# Fitting a nanobody to an acidic site on CLMAG_52850

How can a binder grip a surface that mixes negative charge, polar groups and a little grease? Burying a polar group costs it its water, so it needs a partner in return, while hydrophobic groups need a close fit. Our site, on the bacterial UPF0237 protein CLMAG_52850, poses both problems. It has the acids E39, E65 and E72, polar N10, N69 and S74, and the more hydrophobic L8, Y41, A68 and V73.

The target sequence: MKSFVTVLGNDKVGIIHEVTSVLSKNNVNILDINQTLLEGYFTMVMLVDLSKMEIDFTELKDKLESKANEIEVSIKIQRADIFNSMYKI

The starting nanobody: DVQLVESGGGVVQPGGSLRLSCVASGYKDSFSVMGWYRQAPGKEREKVAHIIILGKKYYADSAKGRFTISRDESKNTVYLQMNSLRPEDTAAYYCRARTGRTGEIYWGQGTLVTVSS

Residues are numbered sequentially along each chain, with no antibody scheme. Every structure and binding effect here is computed and would need testing at the bench. Each round mutates the template, meaning the best binder so far.

## The CDRs and the target's loops and helix

We begin in CDR1, where the binder's S32 only grazes target N10. Does the S32G variant retain less affinity than the template? Yes, it is predicted to retain less. No reliable bound structure emerges, and so faint a contact does little to explain the loss.

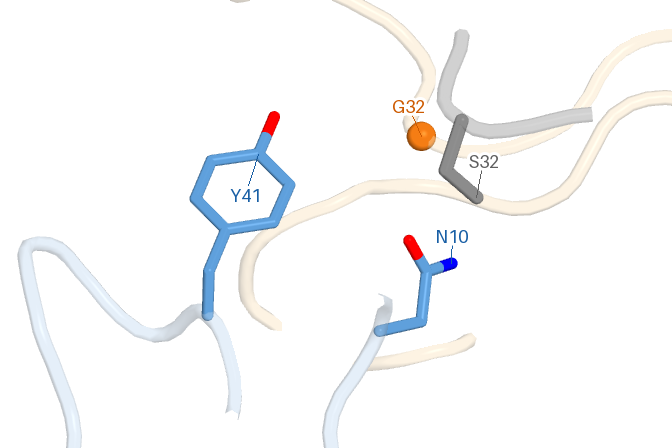
S32G near target N10 and Y41, with the old side chain gray, the new one orange and target residues blue. Dashes in these pictures mark polar contacts in a single prediction; the text goes by what most predictions agree on, which may be fewer bonds.

In CDR2, Y58 hydrogen-bonds to E65 and rests against N69, both on a target helix. If we introduce Y58R, should we expect improvement? No, expect a steep decline, with no dependable pose. Arginine could in principle pair with the acid, but it probably cannot replace the ring's packing surface.

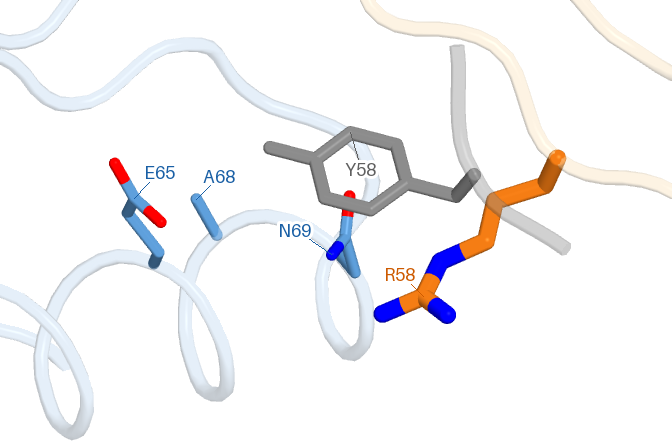
Y58R beside target E65, A68 and N69.

Now take Y58S+R98K+R101L+G103V. Besides Y58's helix contacts, this involves three CDR3 residues. R98 packs against target N10 and forms a salt bridge with E72, close to the like charge of K12. R101 holds target E39 by a salt bridge and a bond to its backbone, and G103 brushes N10. Is recognition compromised? Yes, severely, in the prediction. The binder finds no convincing placement, and we cannot divide the blame among the mutations.

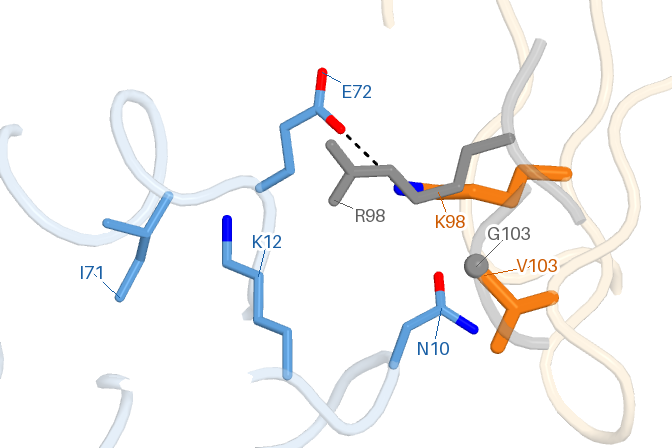
R98K and G103V with target N10, K12, I71 and E72.

The binder's K56 makes only glancing contact with target E65. Does K56Y make it bind better? No, modelled binding is far worse, and the pose is uncertain. A bulky, rigid ring may not fit where a flexible chain does.

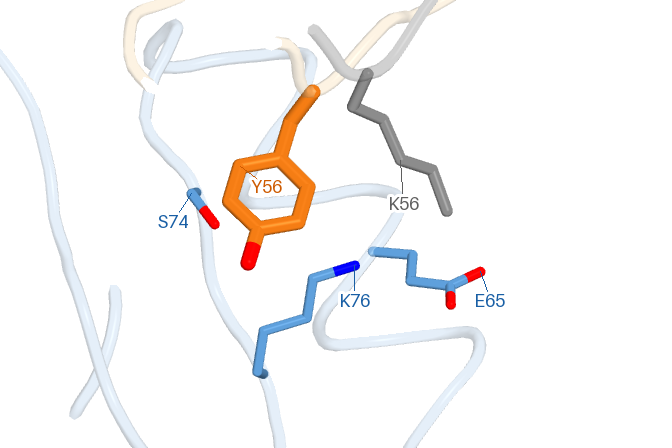
K56Y near target E65, S74 and K76.

I53 lies against target L8 and Y41, T99 skims N10, G100 skims N10 and Y41, and R101 holds E39. Is I53W+T99N+G100R+R101A a good idea or a bad one? A bad one: predicted binding drops sharply. With no trustworthy complex to inspect, we can only suspect crowding by tryptophan and arginine.

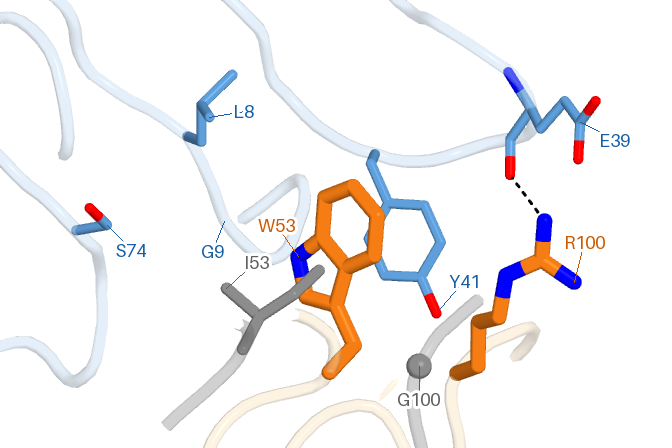
I53W and G100R with target L8, G9, E39, Y41 and S74.

Return to the binder's R98, set against target N10 between attractive E72 and repulsive K12. Does R98Q retain less affinity? No, computed affinity is about the same, so we keep the template. Glutamine barely reaches those three residues, and R101 loses its bonds to E39. Relief from repulsion may offset the losses, or these salt bridges may be worth little.

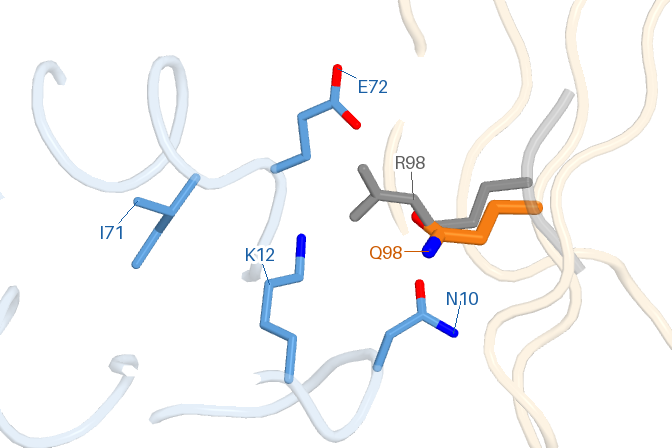
R98Q among target N10, K12, I71 and E72.

If we instead replace that arginine and its contacts through R98Y, should we expect improvement? No, expect a large decline and no settled pose. Since neutral glutamine is tolerated, the ring's shape is a likelier cause than the missing charge.

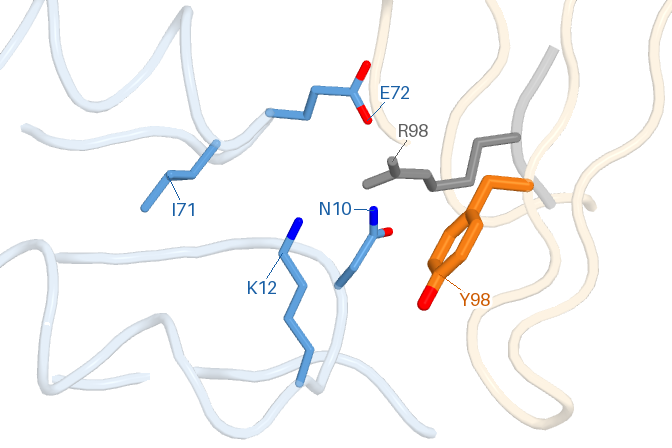
R98Y among target N10, K12, I71 and E72.

## CDR2 and its neighbours along the target's strands

V33 packs against target E72, and I52 against E72 and S74. Y58 sits on the helix, while G100 lightly touches N10 and Y41. Does V33A+I52V+Y58F+G100L compromise recognition? Yes, predicted recognition suffers. The complex cannot be placed with confidence, and no single mutation can be held responsible.

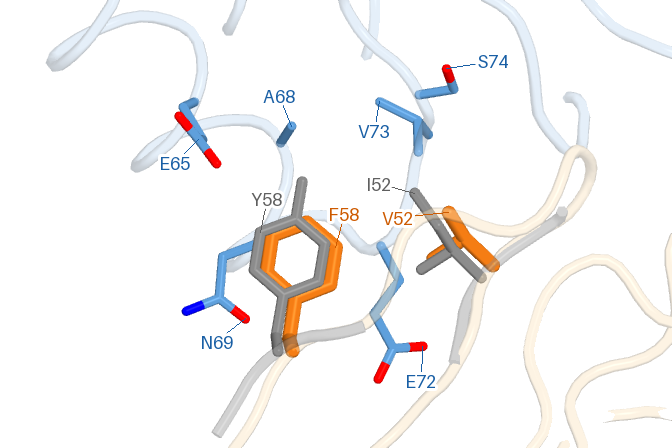
Y58F and I52V with target E65, A68, N69, E72, V73 and S74.

Consider I52V+I53V+K56Q+Y58F. The two isoleucines cover target E72, S74, L8 and Y41, K56 grazes E65, and Y58 bonds to E65 and leans on N69. Does this set bind better? Yes, modelled binding goes up, and this becomes the template.

V52 adds target V73 to its contacts, and V53 keeps L8 and Y41. Q56 hydrogen-bonds to the backbone of target I75, while F58 gives up the E65 bond and packs against A68 and N69. R101 loses its bond to the E39 backbone. Trimmer side chains may let CDR2 seat more snugly, though the credit belongs to the whole set. I52V and Y58F also appear in the previous round, so their company evidently matters.

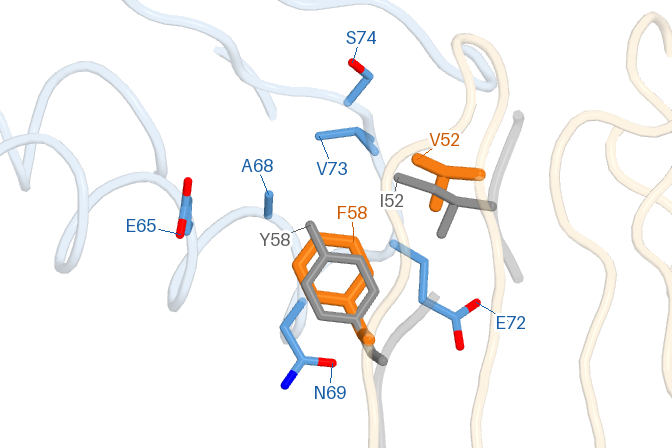
Y58F and I52V against target E65, A68, N69, E72, V73 and S74.

In this template, Q56 bonds to target I75, F58 covers A68 and N69, and the backbones of T99 and G100 bond to N10. Is Q56N+F58N+T99N+G100Q a good idea? No, expected affinity falls a long way, and no clear pose remains. Shorter reach at 56 and a missing ring at 58 are plausible causes, though neither is tested alone.

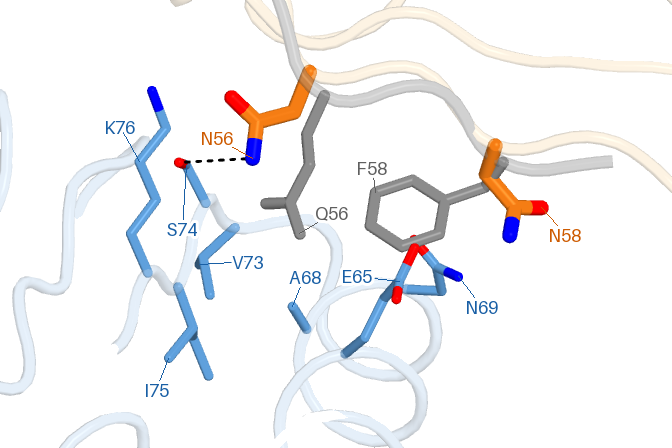
Q56N and F58N with target E65, A68, N69 and V73 through K76.

## Around target N10, L8 and S74

The binder's G100 meets target N10 through its backbone. Does G100L alone retain less affinity? Yes, less is predicted. Yet the bond survives, and leucine adds packing against target Y41, so the contacts do not explain the loss. Perhaps the loop needs a conformation that comes easily to glycine.

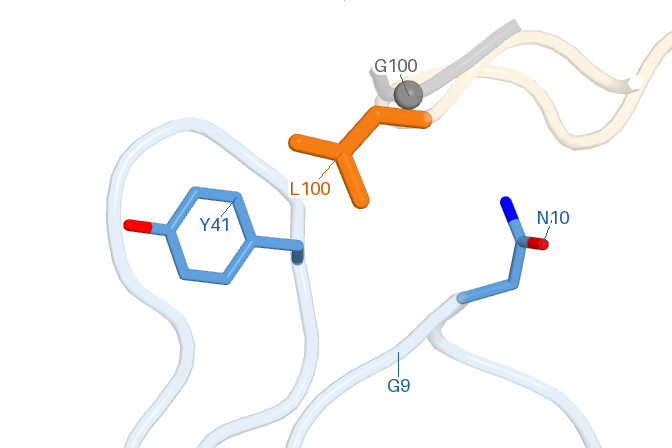
G100L beside target G9, N10 and Y41.

S32 now hydrogen-bonds to target N10, Q56 bonds to I75, R98 packs against N10 near K12, and R101 pairs with E39. Should we expect improvement from S32I+Q56K+R98H+R101G? No, expect a major decline, without a credible bound structure. Several polar contacts are disturbed together, so the cause stays open.

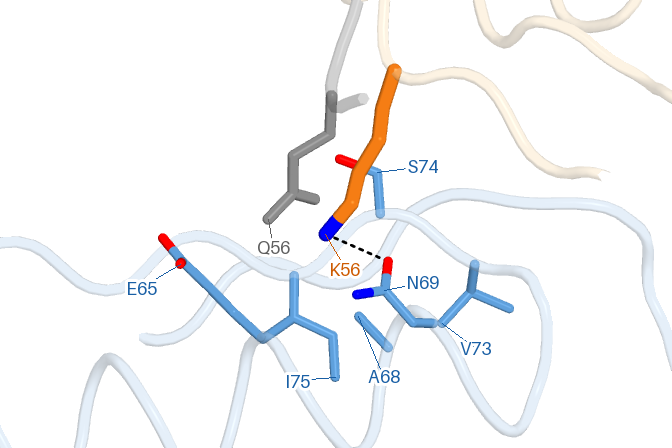
Q56K with target E65, A68, N69, V73, S74 and I75.

The binder's L54 packs against target L8 and S74. Does L54G compromise recognition? No, predicted recognition improves, and we carry the mutation forward. Glycine scarcely touches target L8 and K76, and R101 loses its salt bridge to E39, but Q56 gains a hydrogen bond to S74. Removing leucine probably lets CDR2 settle better against the strand.

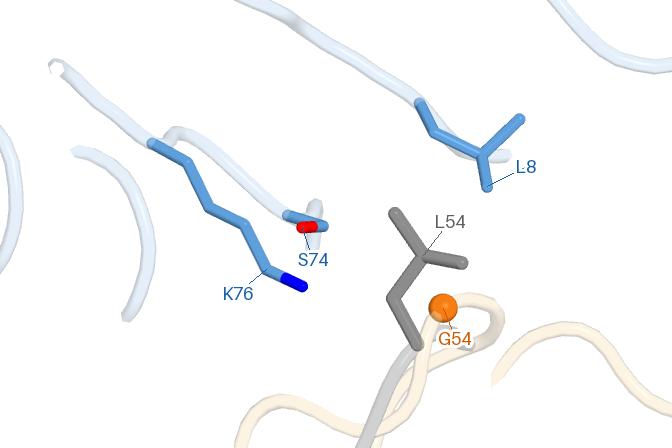
L54G near target L8, S74 and K76.

With S32 hydrogen-bonded to target N10, does S32G make this template bind better? Yes, computed binding rises, and the glycine stays. It merely brushes target N10 and Y41, so its own contacts offer no explanation. The same mutation loses ground in the first round, which suggests that the extra room or flexibility pays only once CDR2 is remodelled.

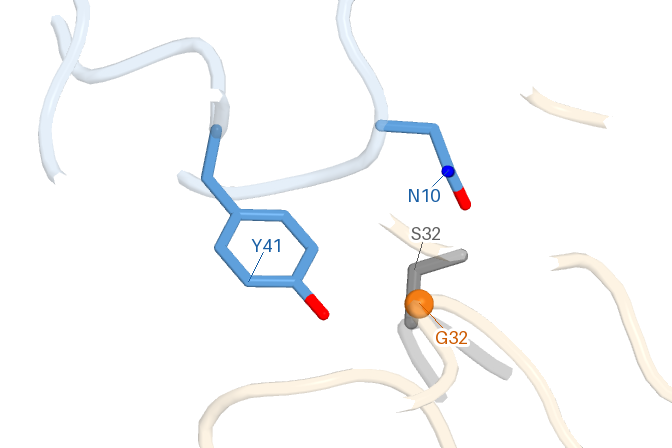
S32G beside target N10 and Y41.

The binder's R98 now just packs against target N10. Is R98Q a good idea or a bad one here? Neither: predicted binding holds steady, and the template stands. Glutamine grazes target N10 and E72, while the bonds from S30 to target Y41 and from G100 to N10 disappear. Again, the charge at 98 seems dispensable.

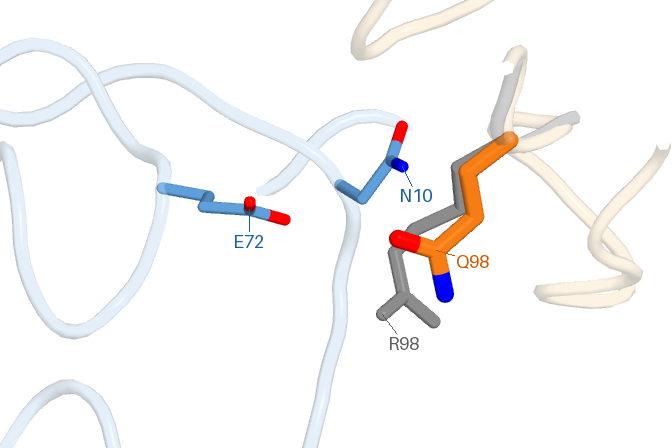
R98Q near target N10 and E72.

V52 nestles against target E72, V73 and S74. Does V52T retain less affinity? Yes, far less in the prediction. Threonine keeps V73 and bonds to S74, but its packing on E72 goes, as does Q56's bond to S74. The backbones of V33 and G54 gain bonds to target N10 and S74 respectively, and R98 approaches the like charge of K12. Threonine is almost valine's shape, so the likely trouble is a hydroxyl that is costly to bury and competes with Q56.

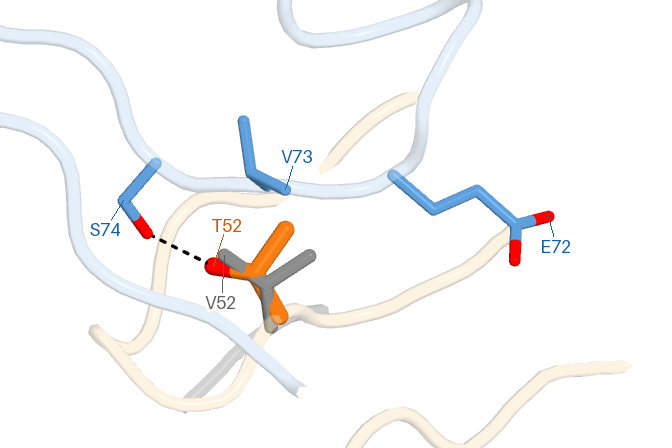
V52T against target E72, V73 and S74.

## The whole interface

The best design carries S32G+I52V+I53V+L54G+K56Q+Y58F. It is predicted to bind far better than the starting nanobody, with moderate confidence in the modelled interface.

Its sequence: DVQLVESGGGVVQPGGSLRLSCVASGYKDSFGVMGWYRQAPGKEREKVAHIVVGGQKFYADSAKGRFTISRDESKNTVYLQMNSLRPEDTAAYYCRARTGRTGEIYWGQGTLVTVSS

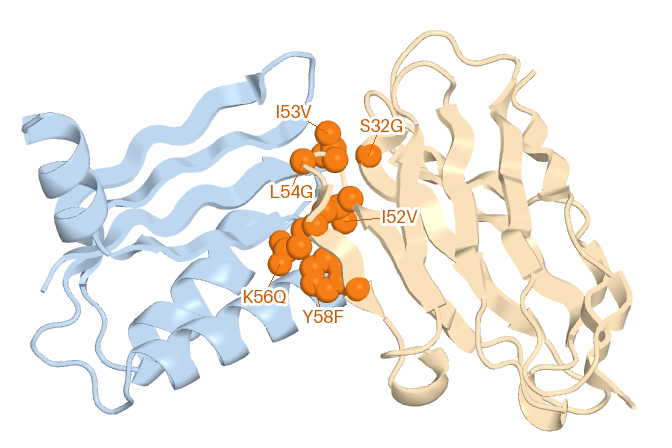
The final complex, with the target pale blue, the binder pale orange and side chains that differ from the start as orange spheres.

So what does this target want? The predictions favor a compact CDR2, with small hydrophobic V52 against target E72, V73 and S74, and V53 against L8, G9 and Y41. Glycine at 54 appears to make room for Q56 to bond to target S74 and the I75 backbone, and an aromatic ring at 58 covers A68 and N69.

Around that core, the binder's K47 and R96 form salt bridges with target E72, V33 packs against it, and H50 packs against both E72 and N69, although none of these four is tested alone. S30 bonds to target Y41, and the backbones of T99 and G100 hold N10. Glycine is preferred to leucine at 100, and to serine at 32 once CDR2 is reshaped. Position 98 accepts arginine or glutamine.

The predictions argue against tyrosine at 56 or 98, a hydroxyl at 52 and giving up the ring at 58. Acidic as the site is, they favor close fit over extra positive charge or extra hydrogen bonds.